Researcher: What surface does the binder cover on this DUF402 domain-containing protein from Sulfoacidibacillus?

The target sequence is MERELCWRIRSIKYDGSFHRLWTCAYPLQTQQEEQRGDALTFAMWIPAGEKVLEPTGVTWDSPYDVIACFYSSKFYQVMILLKEGKTEYYCNSCTPPEIDITQREVRFVDLDLDLLVDATGTMRVVDQSEFLRNAVEYAYPEEIMLRVQEDLGELQQMAQGRKGVFSINRSEWRRKNLRLSDDADQ

The starting 63-residue minibinder is MDPLSALLMVIAFAFTLLLQQIQYGPDGDPEERVEEAVETFEELVEDALEVYERVAERRRRRR

Co-folded model of the target and the binder:
Amino acid sequence: MERELCWRIRSIKYDGSFHRLWTCAYPLQTQQEEQRGDALTFAMWIPAGEKVLEPTGVTWDSPYDVIACFYSSKFYQVMILLKEGKTEYYCNSCTPPEIDITQREVRFVDLDLDLLVDATGTMRVVDQSEFLRNAVEYAYPEEIMLRVQEDLGELQQMAQGRKGVFSINRSEWRRKNLRLSDDADQ
Amino acid sequence: MDPLSALLMVIAFAFTLLLQQIQYGPDGDPEERVEEAVETFEELVEDALEVYERVAERRRRRR
Repeated sequence: MERELCWRIRSIKYDGSFHRLWTCAYPLQTQQEEQRGDALTFAMWIPAGEKVLEPTGVTWDSPYDVIACFYSSKFYQVMILLKEGKTEYYCNSCTPPEIDITQREVRFVDLDLDLLVDATGTMRVVDQSEFLRNAVEYAYPEEIMLRVQEDLGELQQMAQGRKGVFSINRSEWRRKNLRLSDDADQ
Repeated sequence: MDPLSALLMVIAFAFTLLLQQIQYGPDGDPEERVEEAVETFEELVEDALEVYERVAERRRRRR
């Protein structure tokens, strides 16, 4: 019954090819998070154990609960990794999401560049070489280059200052998950 | 955007990544952090130039 309300999250590479599919995610209410001054547009819960599909045909199970956060006006999205005893963040540079209500699918274009934030708040930008090579190879539009650069800087500032989604603790997310499961039938 | 313009934007972006790595990198020896950031920047610029030369050569051959 709950799976009938399940959404898919699909990332696409810049050339239009399939990148990754999170096969089942559930919308979360985020009105209180907006009141914290976060630009967050919506979030989705990916339960531990749900399958993720790679373009090679490989599948894997999400090993922990993940909160996928999306921003209609930003060139990033944030995966909050609710691991055993710690919270970490995997942030993707990407286009703003497209929401397909008919197909129950959120789609975005992955732009290669990622920010990792560990449980102590230590940050690392990864895949810079892939992003920059692709930018030259495919001559990325100027707007994409400027927005990815600006928004990555903003994202790092938010993470360092523990602002926005980086200020929301694990028990707050767990309470939302319990409420959503109880309310899914109503 | 033409390949030369893309290369120039990429070099500017790589420099921004250098500054961010220095600003936000792990606590530790400041000289070592700067050295690592400069090495990363140089590698990124070299990679970008290599791609640019391939793209520019392909465009010359198509004319």

Modeller: Its two helices cover a mostly helical face, where Leu113, Phe131, Leu132, Val136, Met145 and Val148 offer hydrophobic surface beside the polar Gln128, Arg133, Glu137 and Gln156. Residues numbered above 100 here are the target's, and the rest are the binder's. All structures and binding effects we discuss are predicted, not measured.

Researcher: What about lysine in place of Leu7, with valine in place of Ala48?

Modeller: Predicted affinity falls. Both original residues only graze Val136. Val48 reaches Leu132, while Lys7 finds no lasting partner. A charge near hydrophobic surface may be costly, but the two effects are not separated.

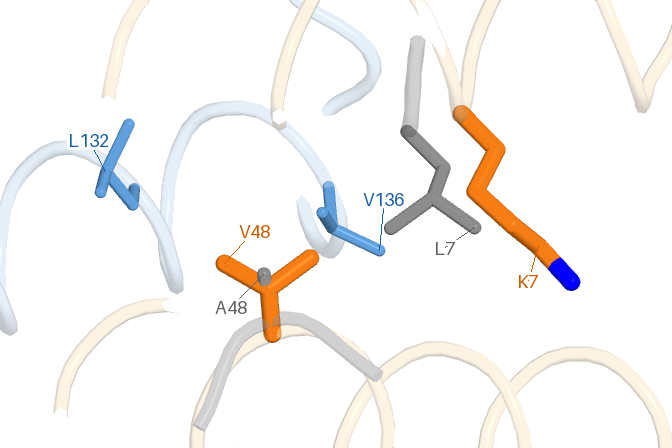
Lysine in place of Leu7 and valine in place of Ala48 near Leu132 and Val136, with old side chains gray, new ones orange and target residues blue. Here and below, any dashes link polar atoms that lie close in one sampled model; some don't hold up in repeat predictions, and the text doesn't count them.

Researcher: And isoleucine in place of Phe13?

Modeller: That is computed to be unfavorable. The ring, on the first helix, nestles among Leu113, Phe131, Leu132, Met145, Val148 and Gln149. Isoleucine loses Leu113 and Val148, suggesting that it underfills this pocket.

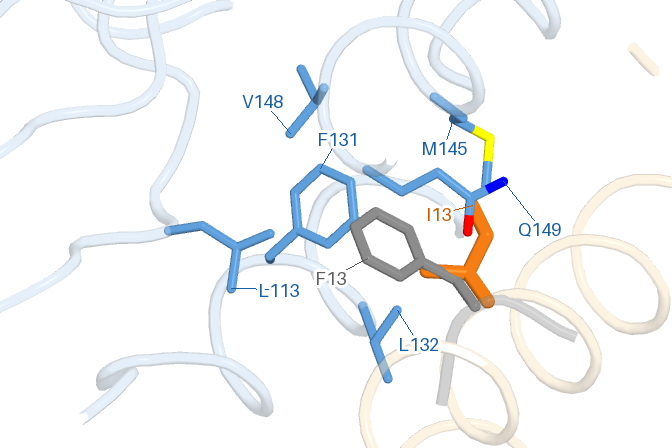
Isoleucine in place of Phe13, with Leu113, Phe131 and Val148.

Researcher: Tryptophan in place of Met1, with tyrosine in place of Arg54?

Modeller: This variant is much less likely to bind, by the model. Met1 lies against Pro141 and Glu142, and Arg54 brushes Glu137. The variant has no reliable placement, so contacts cannot explain the loss.

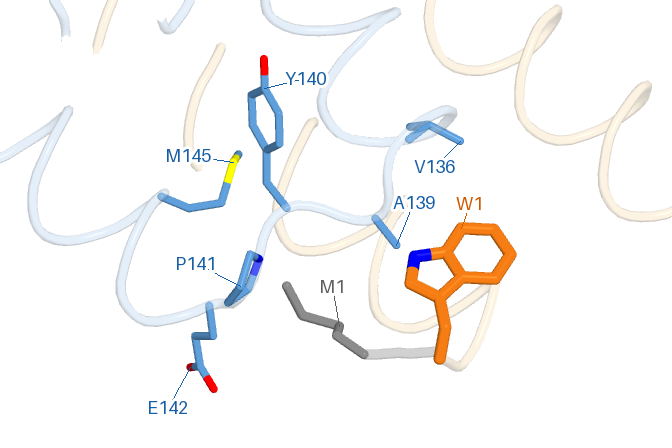
Tryptophan in place of Met1, near Pro141 and Glu142.

Researcher: Leucine in place of Phe13?

Modeller: A large predicted loss, with no dependable binding geometry. Like isoleucine, leucine is hydrophobic but lacks the broad, flat ring that this pocket seems to need.

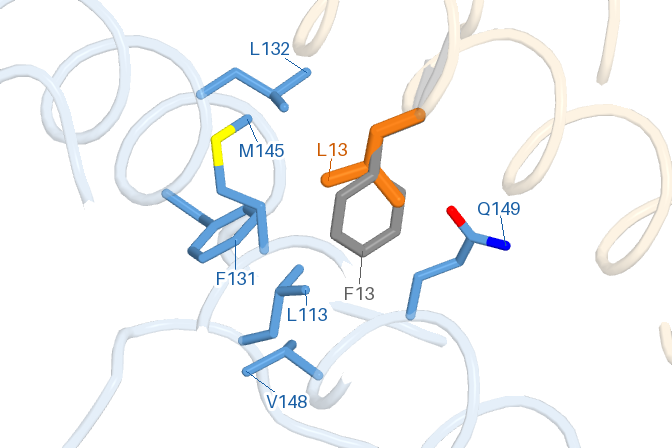
Leucine in place of Phe13, with Phe131, Leu132 and Met145.

Researcher: Asparagine in place of Leu44, with glutamine in place of Val51?

Modeller: Predicted affinity rises, making this the best design so far, and both substitutions carry forward. On the second helix, Leu44 rests against Gln128, Ser129 and Leu132; asparagine keeps Leu132 and hydrogen-bonds to Gln128. Gln51 retains valine's contacts with Arg133, Val136 and Glu137, adding a hydrogen bond to Glu137. Amides plausibly suit this polar rim, though either could supply the gain.

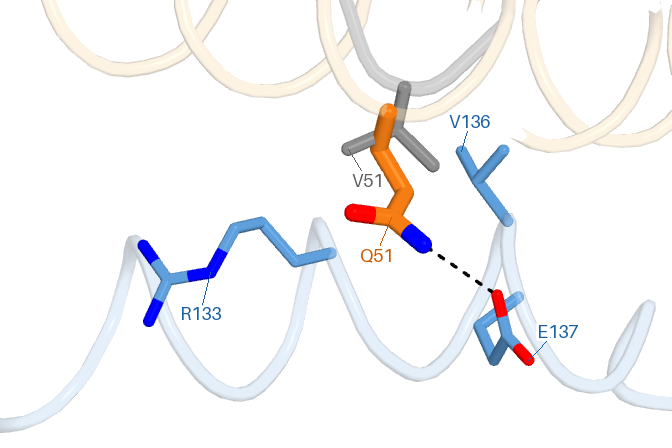
Glutamine in place of Val51, with Arg133, Val136 and Glu137.

Researcher: Tryptophan in place of Tyr52, with proline in place of Arg58?

Modeller: The pair is inferior by the score to the best design so far. Tryptophan meets Val136 more fully than tyrosine, but the Arg58 salt bridge with Glu137 disappears. Proline also tends to disrupt helices.

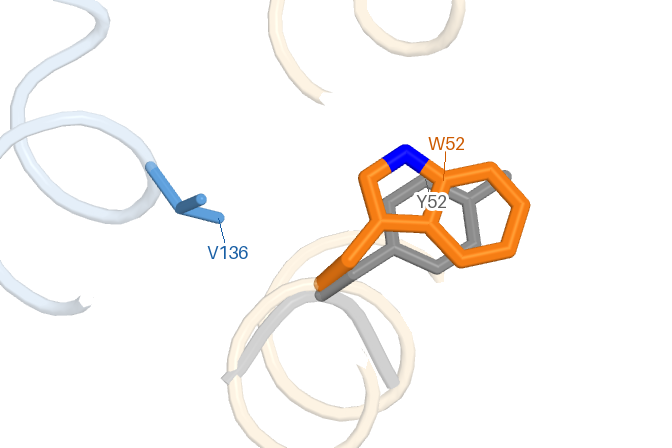
Tryptophan in place of Tyr52, beside Val136.

Researcher: Aspartate in place of Gln51?

Modeller: Predicted affinity falls sharply. Aspartate still touches Arg133 and Val136 but loses Glu137, and Asp47 loses its hydrogen bond to Ser129. The shorter, negative side chain presumably repels the glutamate to which glutamine can donate a hydrogen bond.

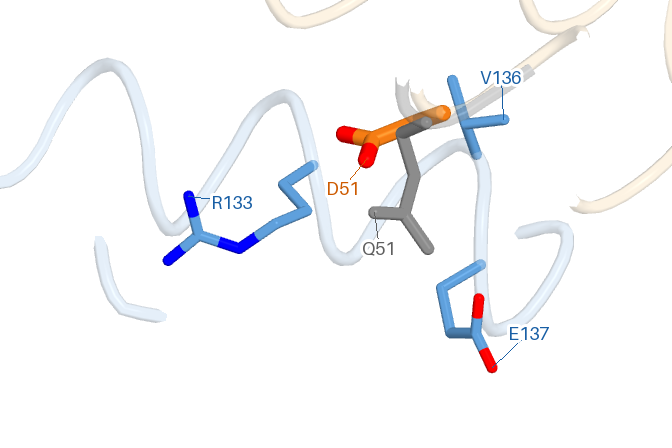
Aspartate in place of Gln51, with Arg133, Val136 and Glu137.

Researcher: Alanine in place of Gln20, with tyrosine in place of Gln51?

Modeller: Together they are computed to be strongly unfavorable. Alanine gives up the hydrogen bond to Gln156, and tyrosine keeps only Arg133. Asp47 also loses its bonds to Ser129 and Arg133. Polar links vanish on both helices, so blame may be shared.

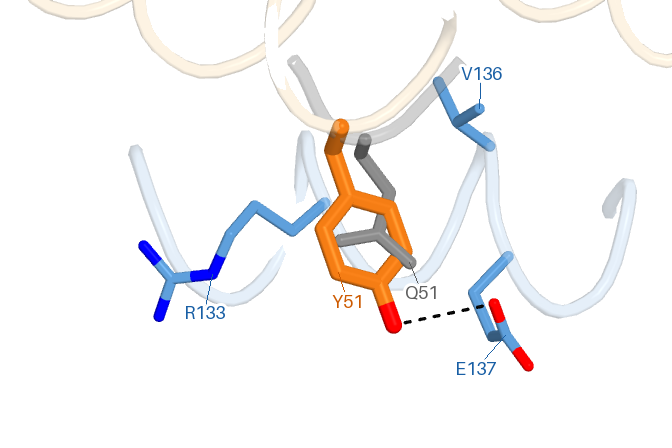
Tyrosine in place of Gln51, with Arg133, Val136 and Glu137.

Researcher: Lysine in place of Leu7, with alanine in place of Leu17?

Modeller: The predicted loss is large. Lys7 again has no stable contact, and alanine scarcely reaches Gln128, which leucine lies against. Val10 also loses Leu132 and Val136, so the first helix may sit less snugly despite new contacts by Phe13 and Tyr52.

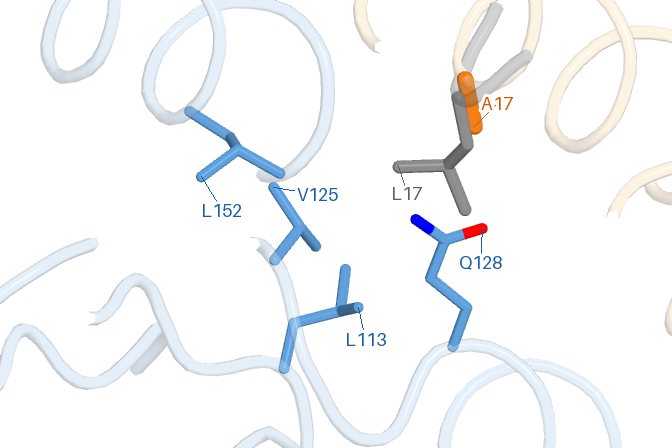
Alanine in place of Leu17, near Leu113, Val125 and Gln128.

Researcher: Isoleucine in place of Ala48?

Modeller: This variant is more likely to bind, by the model, and becomes the best design so far. Where alanine only skims Val136, isoleucine presses against Leu132, and Ala14 now touches that leucine too. Better burial of Leu132 is the likely benefit. Valine here also reaches it, which casts suspicion on Lys7 in that earlier pair.

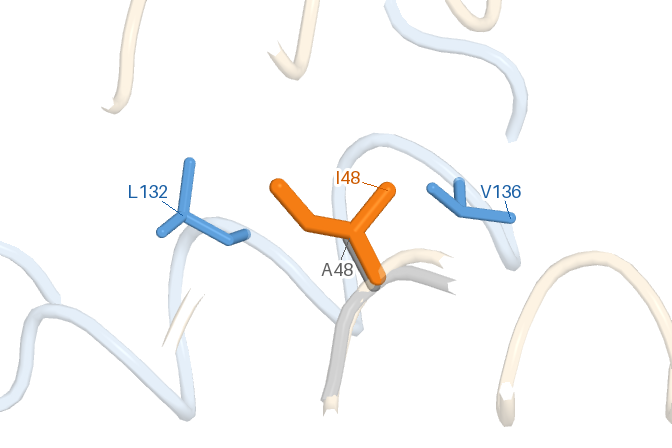
Isoleucine in place of Ala48, with Leu132 and Val136.

Researcher: Isoleucine in place of Gln51?

Modeller: Predicted affinity falls. Isoleucine contacts Arg133, Val136 and Glu137 but cannot hydrogen-bond to Glu137. This single substitution supports a role for glutamine's amide.

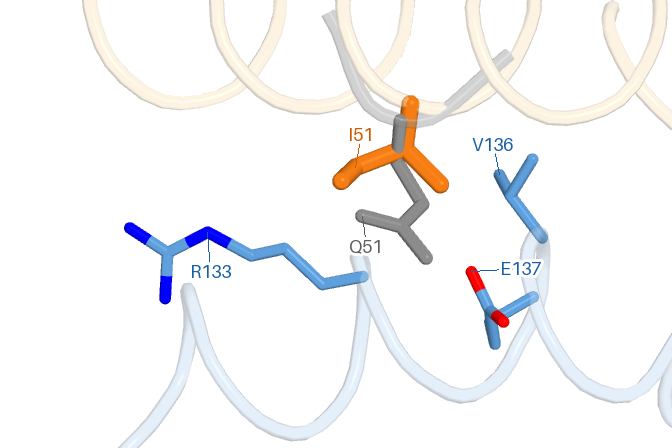
Isoleucine in place of Gln51, with Arg133, Val136 and Glu137.

Researcher: Isoleucine in place of Ala14?

Modeller: It is far inferior by the score. Both residues touch Leu132, but contacts shift around them: Ile48 gains Val136 and Gln51 bonds to the Arg133 backbone, while Val10 loses Ala135 and Asp47 loses Ser129. The extra bulk may crowd an already filled space.

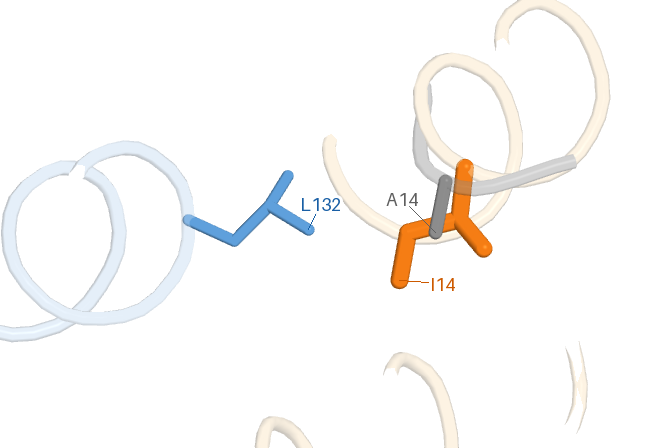
Isoleucine in place of Ala14, beside Leu132.

Researcher: Methionine in place of Phe13, with leucine in place of Ile48?

Modeller: Predicted affinity drops steeply. Leu48 preserves the Leu132 contact, but Met13 reaches only Met145 and Leu146, abandoning most of the pocket. Hydrogen bonds from Gln20 and Asn44 disappear, although Gln21 gains one to Gln128. Given the other variants at 13, I suspect the missing ring.

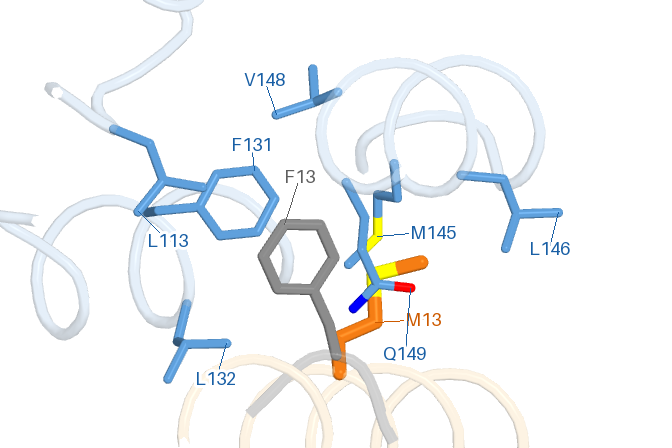
Methionine in place of Phe13, with Phe131, Met145 and Leu146.

Researcher: Lysine in place of Val10, with phenylalanine in place of Tyr52?

Modeller: That is computed to be highly unfavorable, and the binder's position becomes uncertain. Val10 sits against Leu132, Ala135 and Val136, whereas Tyr52 is marginal. Burying a charge in that patch is a plausible cause, though lysine is not tested alone.

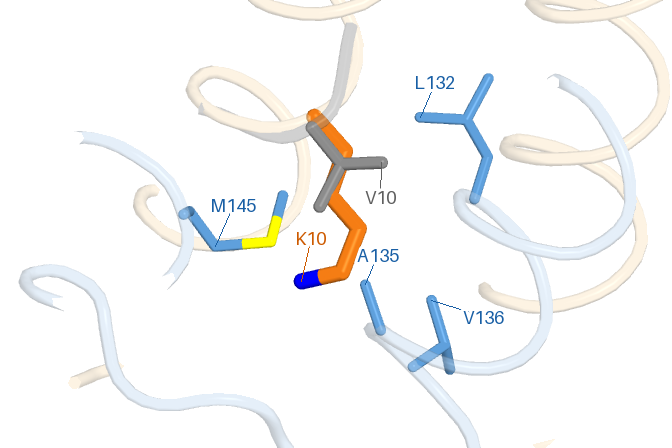
Lysine in place of Val10, with Leu132, Ala135 and Val136.

Researcher: Glutamate in place of Gln20, with alanine in place of Asp47?

Modeller: A predicted gain, and both carry into the best design so far. Glu20 keeps the hydrogen bond to Gln156, which a carboxylate may accept more strongly. Ala47 gives up aspartate's bond to Ser129 and salt bridge with Arg133, but still touches that arginine, which now pairs with Glu50. Neither substitution can be credited alone.

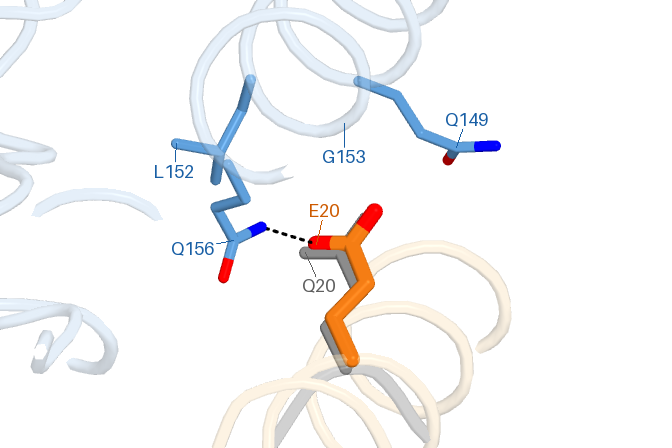
Glutamate in place of Gln20, with Gln149, Leu152 and Gln156.

Researcher: Phenylalanine in place of both Gln23 and Gln51?

Modeller: The variant is far less likely to bind, by the model. Phe23 loses glutamine's faint contact with Gln160. Phe51 keeps the same neighbours but forfeits the Glu137 hydrogen bond, a possible contributor. Val10, Phe13 and Ala47 also lose contacts.

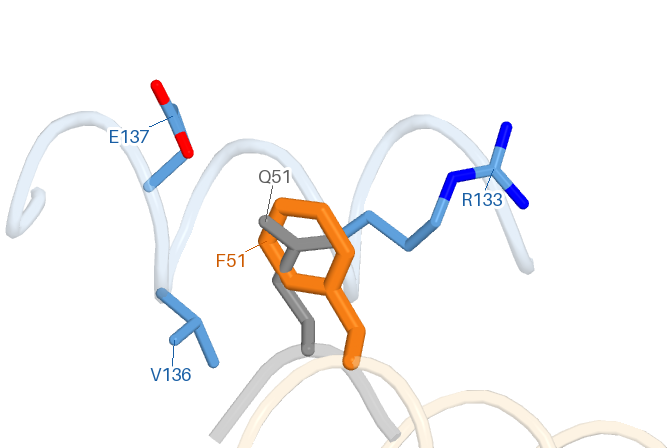
Phenylalanine in place of Gln51, with Arg133, Val136 and Glu137.

Researcher: Glutamate in place of Leu17, with phenylalanine in place of Gln51?

Modeller: Another large predicted loss. Leu17 normally meets Gln128, and Gln51 bonds to Glu137. With no trustworthy arrangement for the variant, contacts cannot show which substitution matters more.

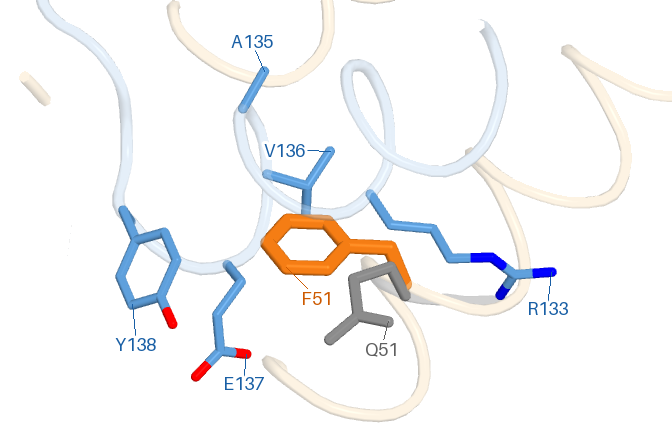
Phenylalanine in place of Gln51, laid onto the earlier design's pose near Arg133, Val136 and Glu137.

Researcher: Which design is best overall?

Modeller: The one combining Glu20, Asn44, Ala47, Ile48 and Gln51. Its predicted affinity is far above the starting design's, and its interface is confidently modelled.

Its sequence is MDPLSALLMVIAFAFTLLLEQIQYGPDGDPEERVEEAVETFEENVEAILEQYERVAERRRRRR

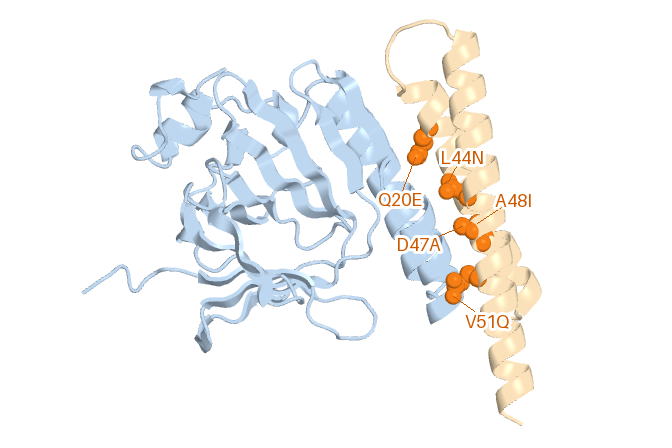
The final complex, with the target pale blue, the binder pale orange and side chains that differ from the start as orange spheres.

Researcher: What does this target want from a binder?

Modeller: The predictions favor a closely fitted hydrophobic center: an aromatic ring at 13 in the pocket by Phe131 and Met145, with Val10, a small Ala14 and a larger Ile48 around Leu132. At the rim they favor hydrogen-bonding partners, clearest for Gln51 with Glu137, and supported in paired substitutions for Asn44 with Gln128 and Glu20 with Gln156. The favored design also retains Leu17 against Gln128, with salt bridges from Glu50 to Arg133 and Arg58 to Glu137.

The predictions argue against aliphatic replacements at 13, bulk at 14, and acidic or hydrophobic residues at 51. More tentatively, since these come only in pairs, they disfavor charges at 7, 10 and 17 and proline at 58.